A surface made mostly of leucine, valine, alanine and proline gives a binder few charges to pair with and few side chains to hydrogen-bond to. That was the problem posed by this largely helical site on a DUF2867 domain-containing protein from Allobranchiibius. Nonpolar groups attract with little sense of direction, so a binder has to find its specificity in shape and in whatever polar atoms are within reach.

The target sequence, possibly one domain of the full protein: MTARTAGRRGGVRRLTGADAEGAGHRATIGDWAQGFAVALAQDDPRSGEQLARAMFEGAPAPVRRLLEAGWRLVLGLRLLPAASDRAIVGWAISSSTDEEVVLTADSRLLTAVKIVRRDGPELIATTSVRYESKWGRLVWPVVLPAHLVIEPYLLGRAARSHRASGAG

The starting design, an 85-residue minibinder: MSKKKKKAKKAKKNFKLMAKIWKTVFKILEAMDDGGGGDSEKRRKKLKKYLKELKELLKEISDKNSPAMKLFKIIIAIIVKVVLN

Predicted structure:
């Protein structure tokens, strides 16, 4: 049941370090990086920013609370106000094009960059981390398993939200 | 057997346990939001099942585990309390 469902939907694939860095983004953040990709519907018109909002703002309320608690309380990230037009769920928008949005946040522990972009038929989300202290090096590995579960969930949900809307 | 290999094996086991616990927390969160209609008794049974599973998994974290695992247990307790209210 699970394997057939995953194969029918194309699934979310985990990118290797080379793929996550290969678009010339390697120099921006260098200590740790991870990316995921999923197929987008051919007729999905959403921009990178719209897709990022679908990922994070479209997530179920309990999941959004978990993300905010993790970001603010565990990582200590200095998030912008939730209502800010210059942010997505508190992450500052440092650039936004038709294909890509770049989100940034930082704390005393680490600096993080999230990039959500469409690349032809795929939606790609990457996260890069630079450690700012030895405590960041200790805390991030504890949070990492949650990131590896949650990020592909959000990405797949965002990709499917257009299809579900279109089917209706 | 080398200390390096034993340390790596323990770290891999700890990572798998953390991932399992995070997945269980996530299933609880999904069940909490899967309401709005349908079979609310089925949802309550799912929540009870996953909460019990979470409790059992947290028991696998012992005082003999690494400081990182002890920190993880504290973080999970805080997150669950904040999210479940």
């Amino acid at each position: 049941m699970t394997a057939r469902t995953a194969g029918r939907r194309g699934g979310v694939r985990r990118l290797t370090g080379a793929d996550a860095e290969g678009a010339g983004h390697r120099a921006t953040i260098g200590d740790w990086a991870q990316g995921f990709a999923v197929a987008l519907a051919q007729d999905d018109p959403r921009s990178g920013e719209q897709l990022a909002r679908a990922m994070f703002e479209g997530a179920p309320a309990p999941v959004r609370r978990l993300l905010e608690a993790g970001w603010r309380l565990v990582l200590g990230l200095r998030l912008l106000p939730a209502a800010s037009d210059r942010a997505i769920v508190g992450w500052a928008i440092s650039s936004s094009t038709d294909e890509e949005v770049v989100l940034t946040a930082d704390s005393r522990l680490l600096t993080a960059v999230k990039i959500v972009r469409r690349d032809g038929p795929e939606l790609i989300a990457t996260t890069s981390v630079r450690y700012e202290s030895k405590w960041g090096r200790l805390v991030w590995p504890v949070v990492l398993p949650a990131h590896l579960v949650i990020e592909p969930y959000l990405l797949g949900r965002a990709a499917r939200s257009h299809r579900a809307s279109g089917a209706g | 057997m080398s200390k390096k290999k034993k340390k790596a094996k323990k770290a891999k086991k700890n990572f798998k346990l953390m991932a399992k616990i995070w997945k269980t927390v996530f299933k609880i969160l999904e069940a909490m939001d899967d309401g709005g209609g349908g079979d609310s008794e089925k949802r309550r049974k799912k929540l009870k099942k996953y909460l019990k599973e979470l409790k059992e998994l947290l028991k696998e974290i012992s005082d003999k585990n690494s400081p990182a695992m002890k920190l993880f247990k504290i973080i999970i307790a805080i997150i669950v309390k904040v999210v479940l209210n």

The binder met the site mainly with its first and third helices. Each variant made one substitution in the current lead and was compared with that lead. All the structures here, and every gain, loss or tie, were estimated by computation rather than measured.

## Variant 1: W22Y

The binder's W22, in the first helix, rested against P145 and A146 of the target. With tyrosine in its place, predicted affinity increased sharply, and W22Y became the current lead.

Y22 kept that packing and added a hydrogen bond to the backbone of the target's V142, while the binder's I79 lost touch with the target's A69. Even a greasy helix has polar backbone atoms, and reaching one probably gave the ring a well-defined anchor.

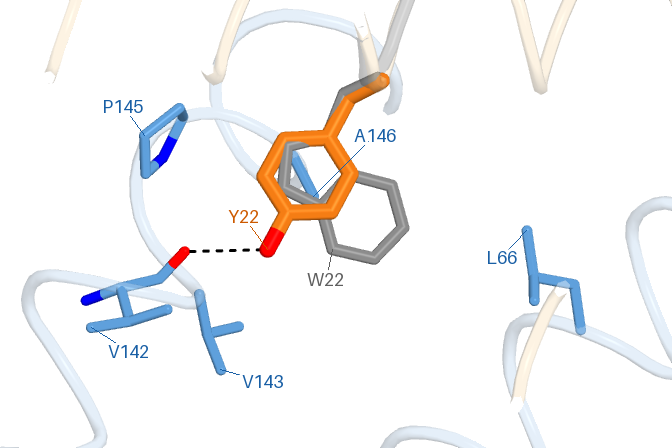
W22Y near the target's V142, P145 and A146, with the old side chain in gray, the new one in orange and target residues in blue. Each close-up shows one of several predicted models, with close polar atoms joined by dashes; the text counts only contacts that most of the models share.

## Variant 2: Y22F

Phenylalanine removed just the hydroxyl from the binder's Y22, which had bonded to the target's V142 backbone while its ring lay on P145 and A146. This variant scored far below the current lead.

No reliable binding arrangement emerged, so its contacts could not be read. Still, with both tryptophan and phenylalanine well behind tyrosine, the hydroxyl appeared to supply something that an aromatic ring alone could not.

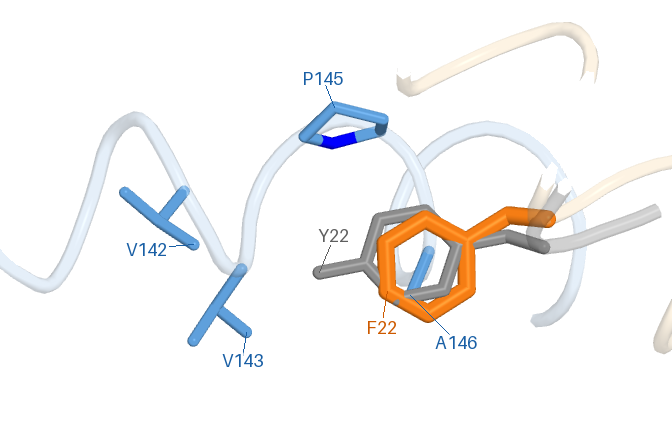
Y22F beside the target's V142, V143, P145 and A146.

## Variant 3: L29F

Further along the first helix, the binder's L29 touched the target's P62, V63 and L66. Swapping it for phenylalanine was expected to hurt binding, and leucine stayed.

F29 still reached P62 and L66 but no longer V63. A larger, stiffer side chain may have been awkward to fit against this patch, however hydrophobic it was.

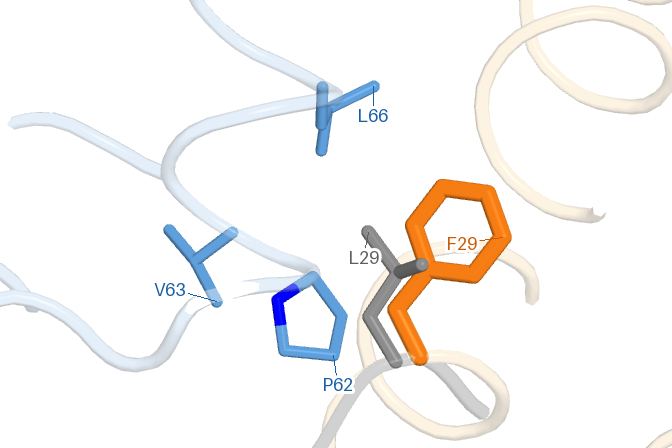
L29F with the target's P62, V63 and L66.

## Variant 4: F72R

In the binder's third helix, F72 leaned on the target's V142. When it became arginine, computed binding went down steeply, and the substitution was dropped.

R72 still touched V142, and the binder's V83 picked up a contact with the target's L66, so lost contacts did not account for the fall. A likely cost was placing a charge beside a valine that could offer nothing in exchange for displaced water.

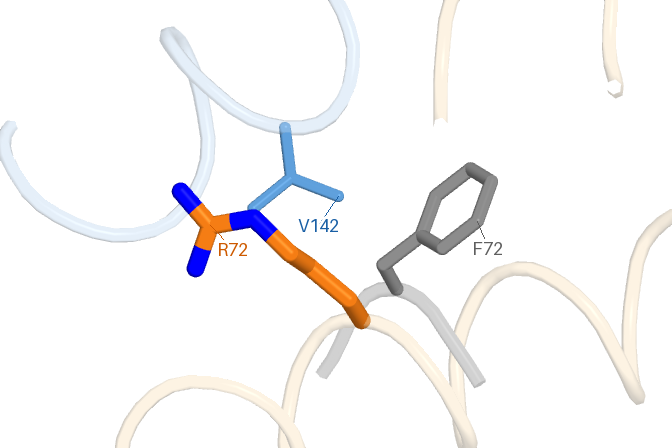
F72R next to the target's V142.

## Variant 5: L29V

Valine shortened the binder's L29, which lay against the target's P62, V63 and L66. Predicted affinity was essentially unchanged, and the current lead stood.

V29 held on to P62 and V63 but fell short of L66. Either leucine's extra reach was worth little, or the space freed made up for its loss.

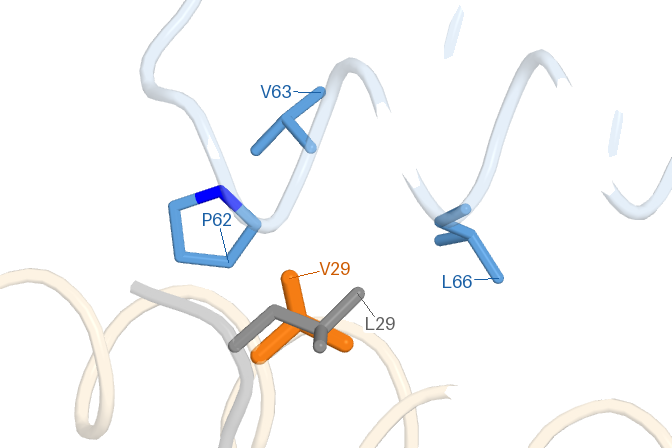
L29V facing the target's P62, V63 and L66.

## Variant 6: F15P

The binder's F15, early in the first helix, covered the target's L144, P145 and L148. The proline variant was predicted to bind much worse and was set aside.

Its position on the target was too uncertain to interpret. Proline both removes the aromatic surface and lacks the backbone NH that helps hold a helix together, so either change could have been responsible.

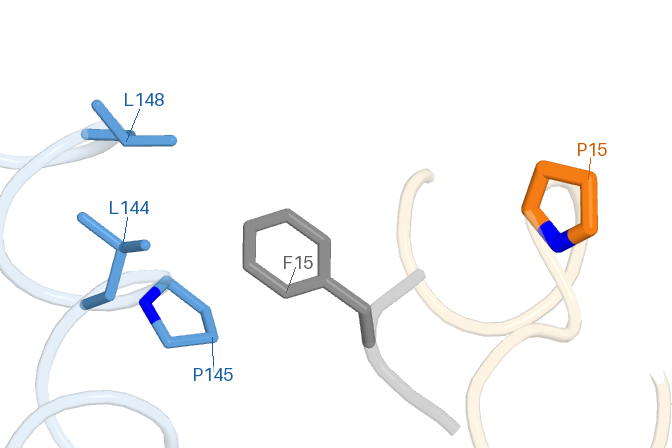
F15P, with the variant laid onto the earlier design's pose, near the target's L144, P145 and L148.

## Variant 7: I75M

The binder's I75 sat against the target's V74 and V142, and methionine replaced it with a longer, unbranched chain. Predicted affinity decreased by a wide margin, so isoleucine was kept.

M75 touched the same valines, which left the result unexplained by contacts alone. Perhaps compact, branched isoleucine filled the space more snugly, with less flexibility to give up on binding.

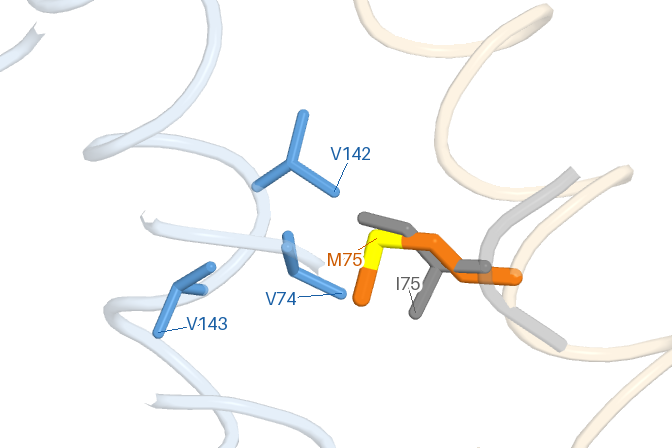
I75M among the target's V74, V142 and V143.

## Variant 8: F26P

Midway along the first helix, the binder's F26 made contact with the target's V63 and Y153. Computed binding went down heavily with proline there, and the current lead was retained.

The binder settled in a different orientation, with P26 against the target's P145 and A146. Losing a large ring and disturbing the helix could each have undermined the earlier fit, and this variant could not separate the two.

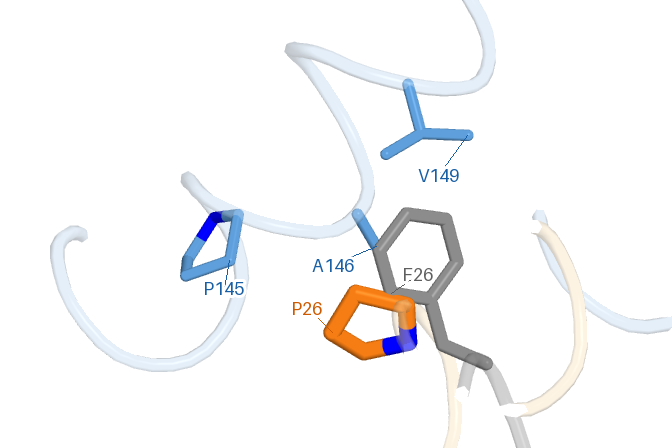
F26P, with the old binder laid onto the new pose, near the target's P145, A146 and V149.

## Variant 9: L29A

Alanine cut the binder's L29, still in contact with the target's P62, V63 and L66, back to a methyl group. The result was predicted to bind better, making W22Y/L29A the current lead.

A29 retained P62 and V63, and new contacts appeared elsewhere: the binder's M32 met the target's P62, its V82 met R65, and its V83 met L66. Trimming the side chain plausibly let neighboring parts of the binder settle closer. That would fit the series, with phenylalanine below leucine, valine level with it and only alanine small enough to gain. Alanine's strong preference for helices may also have helped.

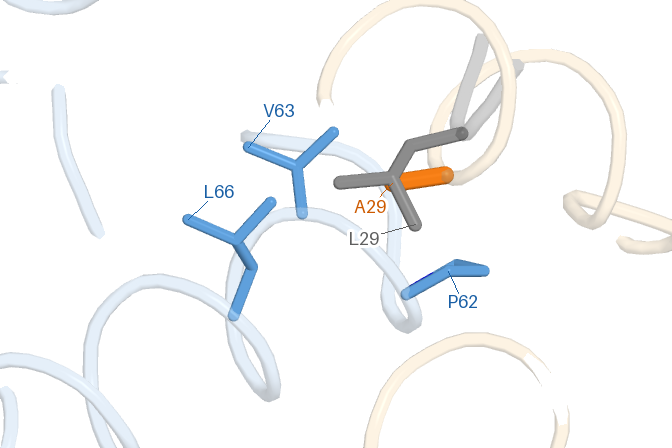
L29A alongside the target's P62, V63 and L66.

## Variant 10: M18Q

The binder's M18, which touched the target's P145, was exchanged for glutamine, similar in length but polar. Computed binding held about steady, and methionine remained.

Q18 also lay on P145. Its methylene groups may have been enough to preserve the contact, leaving the amide within reach of water.

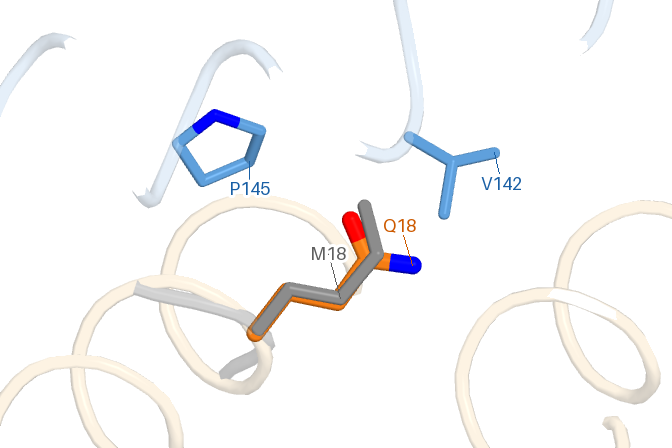
M18Q close to the target's V142 and P145.

## Variant 11: L71I

In the third helix, the binder's L71 nestled against the target's L138, V139 and V142. Its isomer, isoleucine, scored about level with the current lead and was not adopted.

I71 had the same partners. This patch seemed indifferent to where the side chain branched, at least when size and hydrophobicity were preserved.

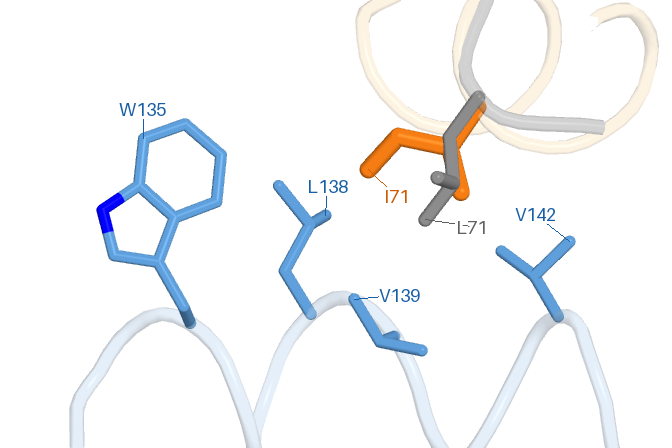
L71I with the target's W135, L138, V139 and V142.

## Variant 12: E30L

The binder's E30 lay against the target's Y153 and formed a hydrogen bond with it. Predicted affinity decreased on changing it to leucine, so glutamate stayed.

L30 touched Y153 and also the target's V63, but could not make the hydrogen bond. The added nonpolar contact apparently did not repay the loss of a polar partner for the tyrosine hydroxyl.

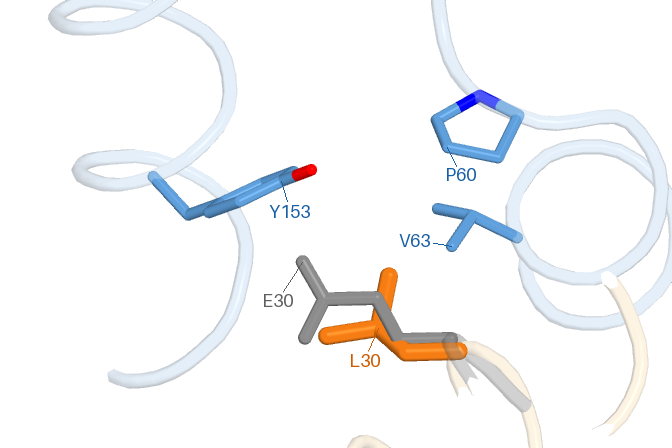
L30 replacing E30 near the target's P60, V63 and Y153.

## Variant 13: V82A

Near the end of the third helix, the binder's V82 touched the target's R65 and A69. Alanine was expected neither to help nor to hurt appreciably, and it was not carried forward.

The tie concealed some rearrangement. A82 kept R65 but lost A69, the backbone of binder residues 82 and 83 hydrogen-bonded to R65, and the binder's I78 reached the target's V74. Meanwhile, the bond from the binder's E30 to the target's Y153 disappeared. These gains and losses may have roughly canceled.

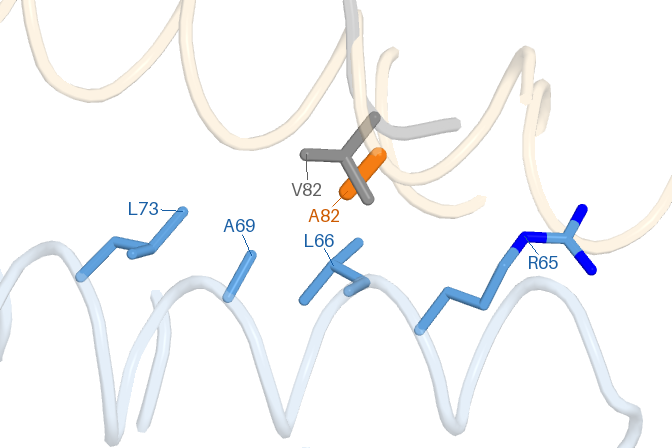
V82A beside the target's R65, L66, A69 and L73.

## Variant 14: A19Q

The binder's A19 only grazed the target's P145 and V149. Lengthening it to glutamine left computed binding much as it was, and the current lead did not change.

Q19 made fuller contact with both residues. There was evidently room for it, but bringing a polar amide toward nonpolar surface may have offset the extra packing.

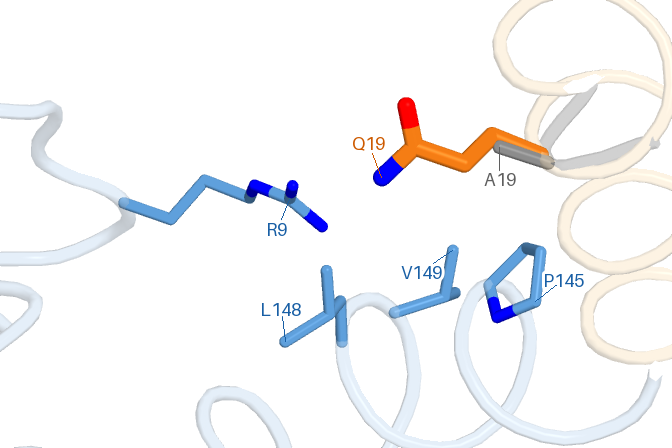
A19Q near the target's R9, P145, L148 and V149.

## Variant 15: A11R

The binder's A11 had no consistent contact with the target. An arginine there was predicted to bind about equally well and was not kept.

R11 found no lasting partner either. Its charge presumably stayed in water, unlike that of the binder's R72, which had sat against the target's V142.

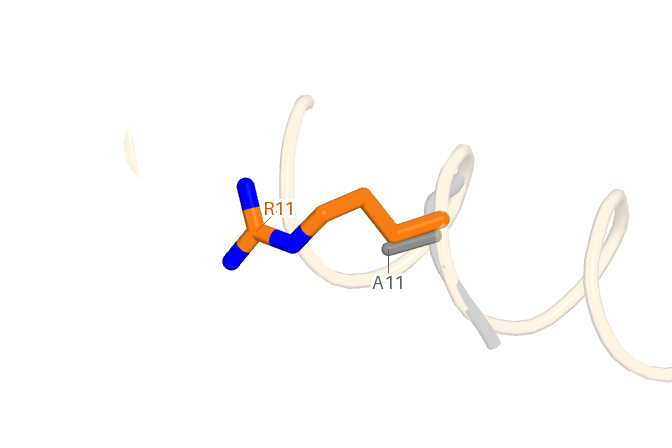
A11R, with no target residue close enough to be drawn.

## What the target wants

The best design was W22Y/L29A, which scored far above the start and had a confidently predicted interface.

Its sequence: MSKKKKKAKKAKKNFKLMAKIYKTVFKIAEAMDDGGGGDSEKRRKKLKKYLKELKELLKEISDKNSPAMKLFKIIIAIIVKVVLN

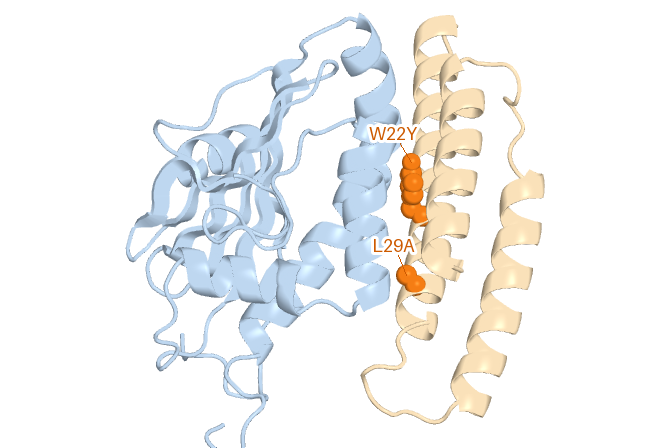
The whole final complex, with the target in pale blue, the binder in pale orange and the side chains that differ from the start as orange spheres.

The predictions favored well-fitted nonpolar packing with a few precisely placed polar groups. On the binder's first helix, that meant tyrosine at 22 to reach the target's V142 backbone, glutamate at 30 to pair with the target's Y153, and a small alanine at 29 against the target's P62 and V63. The binder's F15 covered the target's L144, P145 and L148, and its F26 lay on V63, I150 and Y153. Both rings looked worth keeping, although they were compared only with proline.

On the third helix, the predictions favored phenylalanine at 72 and isoleucine at 75, both against the target's V142, with leucine or isoleucine at 71. Binder positions 11, 18, 19 and 82 tolerated the substitutions tried. The changes to avoid, by these estimates, were proline at 15 or 26, a positive charge at 72, methionine at 75, extra bulk at 29, and purely nonpolar replacements for the hydrogen-bonding side chains at 22 and 30.